# Mutational analysis of a nanobody designed against ribosomal protein L30e

A lysine on a β-strand, offering both a long side chain for packing and a backbone for hydrogen bonding, marked the site studied on 50S ribosomal protein L30e from Candidatus Woesearchaeota.

Target sequence: MAKKKTIPFLQELKKLLETKKLVLGSERTIKLLKKNMLKKVILTINCDLKTLARIEKYAELSKVELQKTNYTNERLGTLCKKPFSISVIGVLE

Starting nanobody sequence: QVQLQESGGGLVQPGGSLRLSCAASGDTDKILVVGWYRQAPGHQRELVAVKYSGGEGRYTESVKGRFTISRDNARKMVYLQMNSLKPEDTAVYYCNALAGERVGDVYTGKTYWGQGTQVTVSS

Co-folded model of the target and the binder:
Amino acid sequence: MAKKKTIPFLQELKKLLETKKLVLGSERTIKLLKKNMLKKVILTINCDLKTLARIEKYAELSKVELQKTNYTNERLGTLCKKPFSISVIGVLE
Amino acid sequence: QVQLQESGGGLVQPGGSLRLSCAASGDTDKILVVGWYRQAPGHQRELVAVKYSGGEGRYTESVKGRFTISRDNARKMVYLQMNSLKPEDTAVYYCNALAGERVGDVYTGKTYWGQGTQVTVSS
Repeated sequence: MAKKKTIPFLQELKKLLETKKLVLGSERTIKLLKKNMLKKVILTINCDLKTLARIEKYAELSKVELQKTNYTNERLGTLCKKPFSISVIGVLE
Repeated sequence: QVQLQESGGGLVQPGGSLRLSCAASGDTDKILVVGWYRQAPGHQRELVAVKYSGGEGRYTESVKGRFTISRDNARKMVYLQMNSLKPEDTAVYYCNALAGERVGDVYTGKTYWGQGTQVTVSS
């Protein structure tokens, strides 16, 4: 049976970093999520609980896919080549 | 598509125990992450416990050692065992699930919520 092909997360993230399709940070991501401009939201395992609740609310309303990772915000910041921790990433359409 | 229904809430004295149940139906084989949230009047909804498929439960600090999340795939149930209950645990408790696909340590999908069950802890 042919299955839908999925790209490993790190490979996908590296490709997205080479484009201008990533929105870093919770407030900017929530803003764009409310405007229906995102195709998905990427979350760290240790995302702040209040932020997580807001993301899940608007993602449900906008029917936007969530990608929950087992990475910490420190690790995700490093993977994005940023000197700060990142708990939330939006992916633009 | 997944539907979730909580039960088992009620009135209990401080120090008592309750076990919340969450019955899942629909595409339950696609459920990857389950969790319990709670909301007290005048407060934002907060995470209580979360469990990834095959993983240990993770808990907010205020409930560690008192609450246990578990999942029974055969019965399509998610549970929250709550021991040593305190008045501060009074809230509506919501079951939550992420259903979709897993690739390695990344869980991708859509979130589903139950309607909630009231837990009241009072003397």

The structures and the effects of each mutation were predicted by computer, not measured. Residues were numbered sequentially along each chain, without an antibody scheme. In the starting model, the binder's CDR3 ran alongside that lysine, Lys68, pairing with the backbone of target Leu66, Lys68 and Asn70. Each design was built from and compared with the best so far, termed the reference.

## 1. R58L

Binder Arg58, in CDR2, rested against target Ile45. With R58L introduced, the predicted verdict was impaired binding. No reliable pose emerged, suggesting that hydrophobicity could not replace arginine's reach or polar tip.

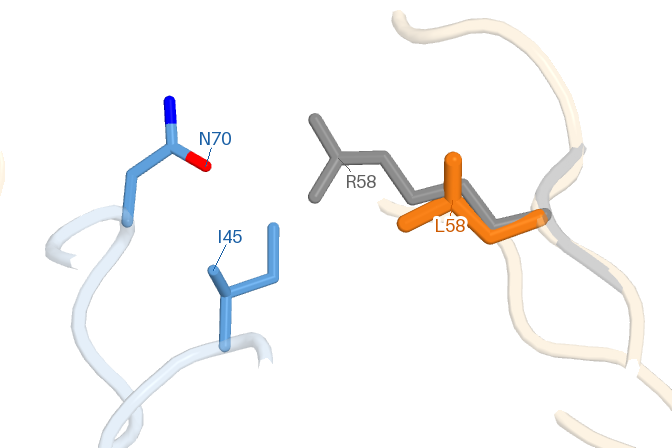
R58L overlaid on the reference pose near target Ile45 and Asn70, with the old side chain gray, the new one orange and target residues blue. The close-ups each come from a single predicted structure, whose polar contacts are dashed; the discussion ignores those that don't recur across predictions.

## 2. D105S

D105S altered CDR3 Asp105, which lay against target Asn70 and paired with its backbone. Checked in silico, the mutation looked neutral and was not kept. Serine preserved both interactions, so the negative charge appeared dispensable.

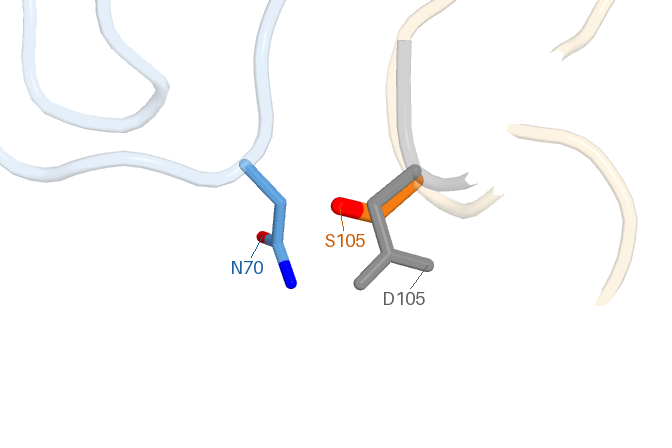
D105S beside target Asn70.

## 3. N96T and L98I

In CDR3, Asn96 grazed target Glu56, and Leu98 packed against target Lys68. The binder bearing N96T and L98I was predicted to bind far worse than the reference, and its placement was uncertain. Branching near the backbone may have fitted poorly, but neither mutation was tested alone.

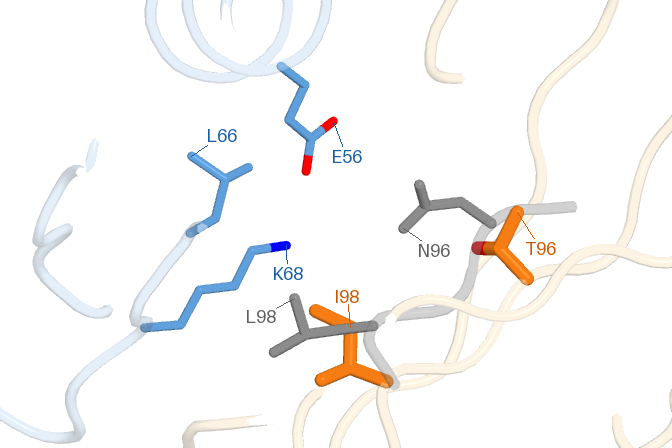
N96T and L98I with target Glu56, Leu66 and Lys68.

## 4. R58E and V103L

R58E reversed the binder's charge beside target Ile45, while V103L enlarged a CDR3 residue touching target Thr6. With both introduced, the computed verdict was severe impairment. No dependable pose resulted. Given design 1, losing arginine was a plausible cause, although Leu103 could have contributed.

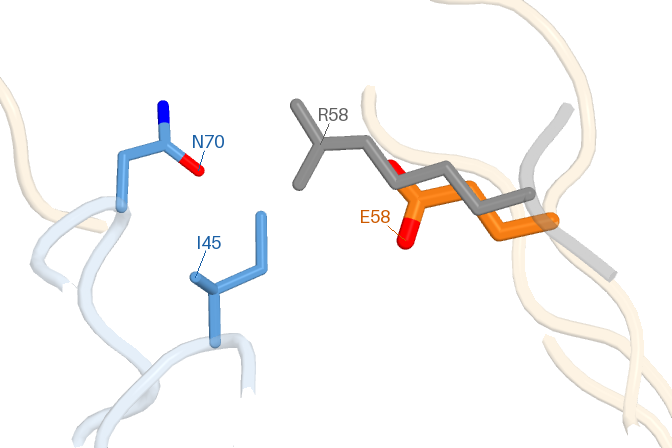
R58E near target Ile45 and Asn70.

## 5. V103T and D105K

V103T and D105K changed the CDR3 residues touching target Thr6 and Asn70, respectively. In silico, the pair made little difference and was set aside. Thr103 only brushed Thr6, while Lys105 retained the packing and backbone bond with Asn70. The Thr6 contact therefore seemed minor, and position 105 tolerant of either charge.

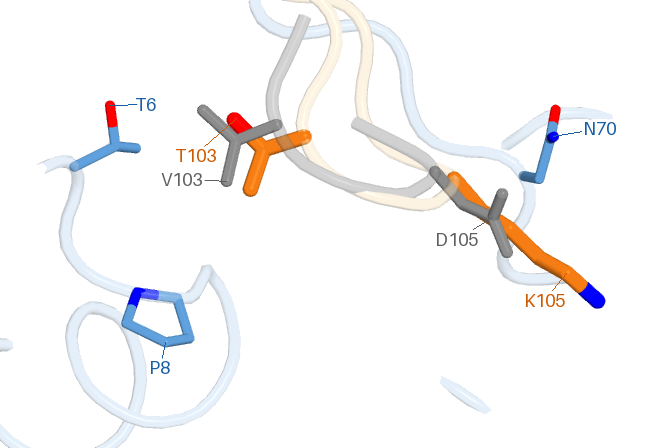
V103T and D105K with target Thr6, Pro8 and Asn70.

## 6. Y107E

CDR3 Tyr107 shared a backbone hydrogen bond with target Lys68. The binder bearing Y107E was expected to hold the target far more weakly than the reference. It could not be placed reliably. Although glutamate might seem a natural partner for lysine, the aromatic side chain apparently mattered more than opposite charge.

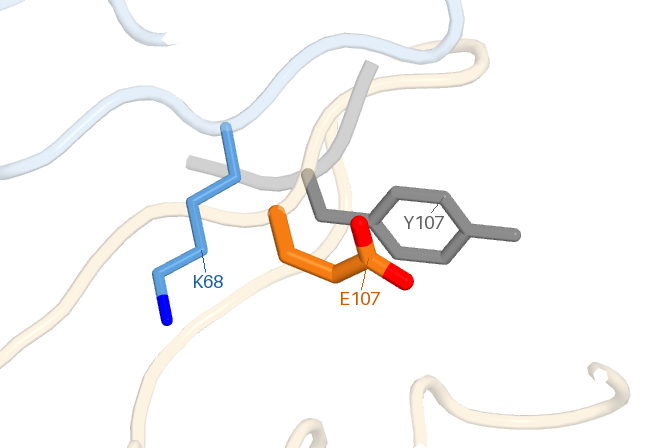
Y107E beside target Lys68.

## 7. V106T

CDR3 Val106 sat against target Phe9, Gln67 and Thr69. With V106T introduced, the prediction was improved binding, and this design became the reference. The similarly shaped threonine kept that packing and added a hydrogen bond to Gln67, possibly explaining the gain in this background. Meanwhile, binder Val103 lost its packing against Thr6, and Asp105 lost its packing and backbone pairing with Asn70, though its backbone still bonded to that residue.

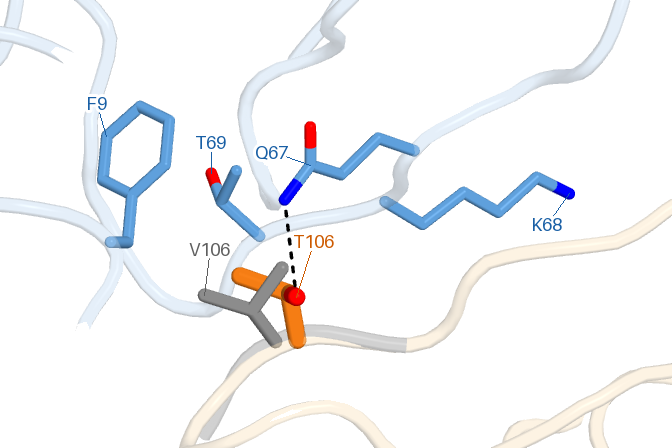
V106T among target Phe9, Gln67, Lys68 and Thr69.

## 8. T106S and G109L

T106S trimmed the threonine contacting target Phe9, Gln67 and Thr69, while G109L replaced a CDR3 glycine paired with the backbone of target Leu66. On computation, the combination looked like a large downgrade. No trustworthy pose was obtained. Serine may have packed less well, or leucine may have crowded the strand.

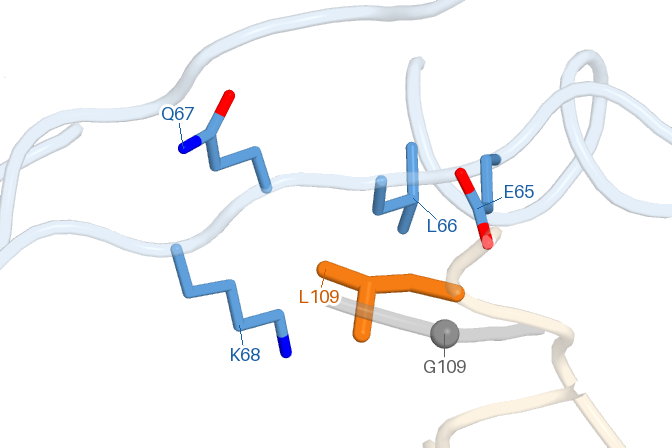
G109L overlaid on the reference pose along target Glu65 to Lys68.

## 9. L98F and D105F

Binder Leu98 now touched target Leu66 and Lys68, and the Asp105 backbone bonded to target Asn70. The binder bearing L98F and D105F was predicted to bind better than the reference, and replaced it.

Phe98 kept the same partners, while Phe105 restored backbone pairing with Asn70 and lay against both Asn70 and target Tyr71. In CDR2, Tyr52 gained contact with target Ile45, and Arg58 met target Asn46 and bonded to its backbone. The Thr106 bond to Gln67, the Gly109 bond to Leu66 and the packing of framework Trp113 against target Glu60 were lost. Broader nonpolar contact probably outweighed these losses, though neither mutation could be credited alone.

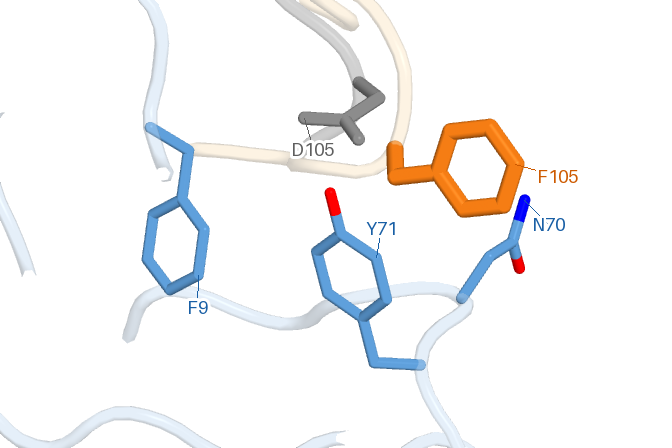
D105F with target Phe9, Asn70 and Tyr71.

## 10. F98G

F98G removed the ring covering target Leu66 and Lys68. With this mutation, the modelled verdict was greatly impaired binding. The pose became uncertain, plausibly because glycine left a gap and loosened CDR3.

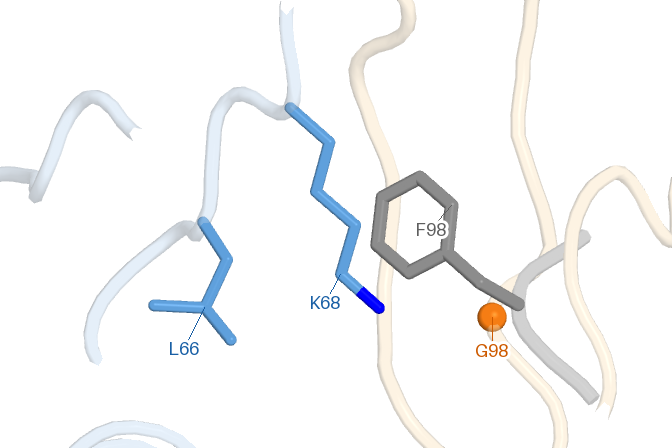
F98G beside target Leu66 and Lys68.

## 11. T106V

T106V restored valine where threonine touched target Phe9, Gln67 and Thr69. Checked in silico, the reversion looked like an upgrade and was carried forward. Valine contacted Phe9 and Gln67, gaining no new partner. Threonine's bond to Gln67 had disappeared in design 9, so its hydroxyl may no longer have repaid the cost of shedding water.

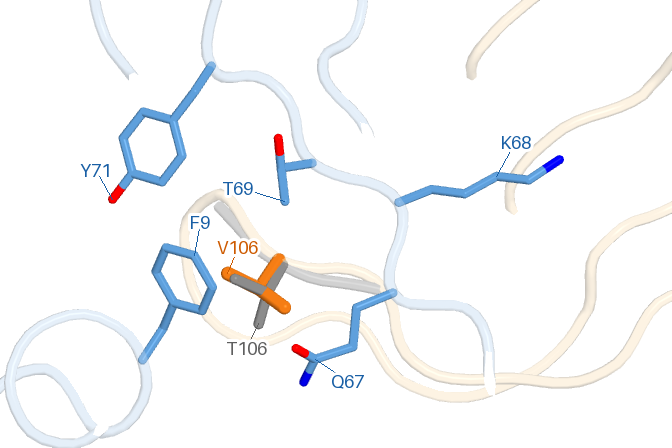
T106V among target Phe9, Gln67, Thr69 and Tyr71.

## 12. R58W and R102H

Binder Arg58 by now bonded to the backbone of target Ile45 and Cys47 and lay against Asn46 and Leu49, whereas CDR3 Arg102 only skimmed target Asn70. The binder bearing R58W and R102H was predicted to bind much worse than the reference. No credible pose emerged. Losing the Arg58 hydrogen bonds seemed the likelier cause, though the mutations were not separated.

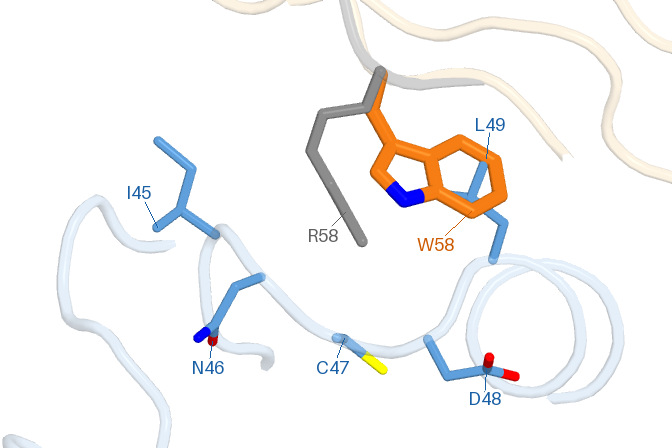
R58W overlaid on the reference pose beside target Ile45 to Leu49.

## 13. F105N and V106S

Binder Phe105 covered target Asn70 and Tyr71, and Val106 met target Phe9 and Gln67. With F105N and V106S introduced, the computed verdict was a large impairment. The complex was not reliably modelled. Because position 105 had tolerated polar residues, suspicion fell on serine at 106, which was also present in design 8 but never tested alone.

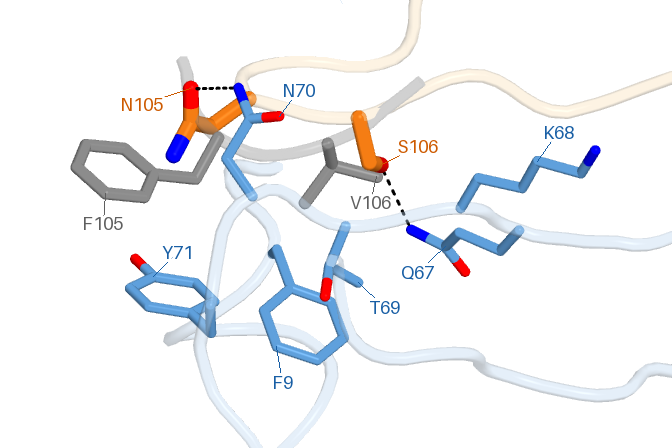
F105N and V106S with target Phe9, Gln67, Asn70 and Tyr71.

## 14. Y52D and Y107W

Y52D replaced a CDR2 tyrosine touching target Ile45 and Lys68, and Y107W replaced one that lay along Lys68 and hydrogen-bonded to target Asn70. In silico, the pair looked like a steep downgrade. Asp52 scarcely reached Ile45, while Trp107 kept its packing and backbone bond with Lys68 but lost the Asn70 bond. Binder Arg58 no longer packed against Asn46, although Trp113 regained Glu60. Losing the ring at 52, the hydroxyl at 107, or both could explain the result.

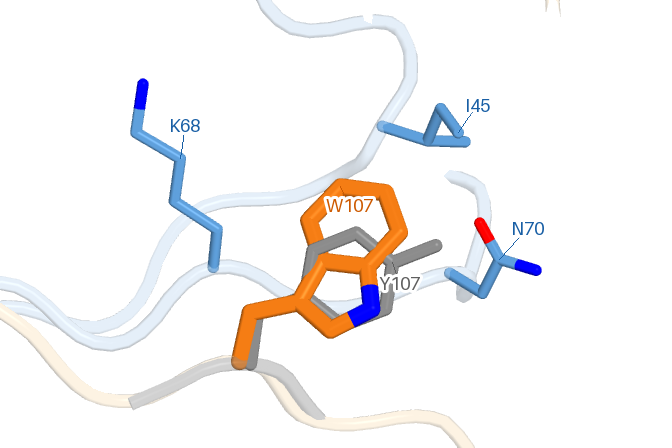
Y107W with target Ile45, Lys68 and Asn70.

## 15. R58F and G109T

Binder Arg58 held the backbone of target Ile45 and Cys47, while Gly109 made only glancing contact with target Leu66. The binder bearing R58F and G109T was expected to bind far more weakly than the reference. Its position remained unresolved. Phenylalanine lacked arginine's hydrogen-bond donors, and threonine may have needed more room than position 109 allowed.

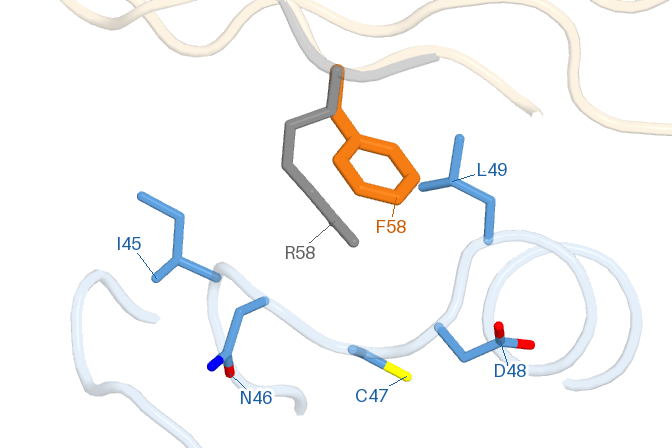
R58F overlaid on the reference pose beside target Ile45 to Leu49.

## 16. Y52W and F105L

Binder Tyr52 rested on target Ile45 and Lys68, and Phe105 on target Asn70 and Tyr71. With Y52W and F105L introduced, the predicted verdict was improvement, and both were kept. Trp52 retained tyrosine's partners, reached target Leu52 and bonded to the backbone of target Thr69. Leu105 preserved phenylalanine's contacts, while binder Val106 and Thr108 gained packing against Thr69 and Gln67, respectively. The larger ring and its NH donor offered a likely explanation, although Y52W was not tested separately.

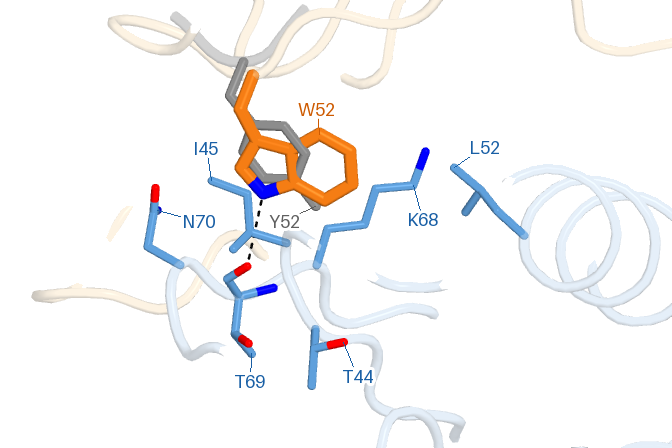
Y52W among target Ile45, Leu52, Lys68 and Thr69.

## What the predictions favored

Design 16 was the best overall, with far better predicted binding than the starting nanobody. It carried Y52W, L98F and D105L.

Final sequence: QVQLQESGGGLVQPGGSLRLSCAASGDTDKILVVGWYRQAPGHQRELVAVKWSGGEGRYTESVKGRFTISRDNARKMVYLQMNSLKPEDTAVYYCNAFAGERVGLVYTGKTYWGQGTQVTVSS

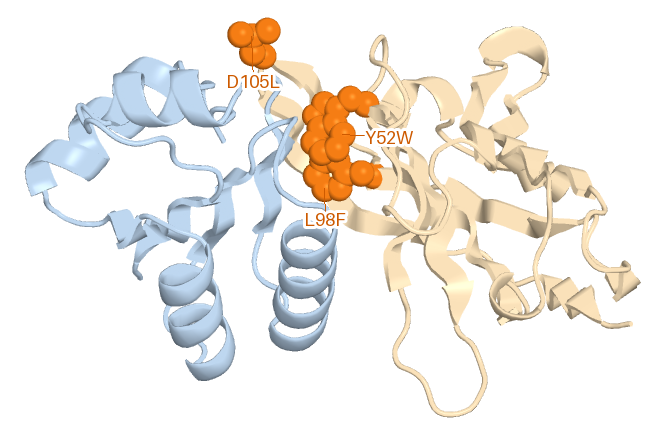
The final complex, with the target pale blue, the binder pale orange and side chains differing from the start shown as orange spheres.

The predictions favored a CDR3 paired with the backbone of target Lys68 and Asn70, and aromatic residues around that lysine: Trp52, Phe98 and Tyr107. They preferred arginine at binder position 58, bonding to the backbone of target Ile45 and Cys47. Position 106 suited a small β-branched residue, with valine or threonine preferred according to context. Position 105 was permissive, although leucine and phenylalanine also reached target Tyr71. The unmutated binder residues Tyr37, Thr108 and Trp113 supplied hydrogen bonds to target Glu56, Gln67 and Glu60, respectively.

The predictions disfavored replacing Arg58, removing the side chain at 98 and placing glutamate at 107. Evidence from paired mutations also argued, less directly, against aspartate at 52, serine at 106, tryptophan at 107 and added bulk at Gly109.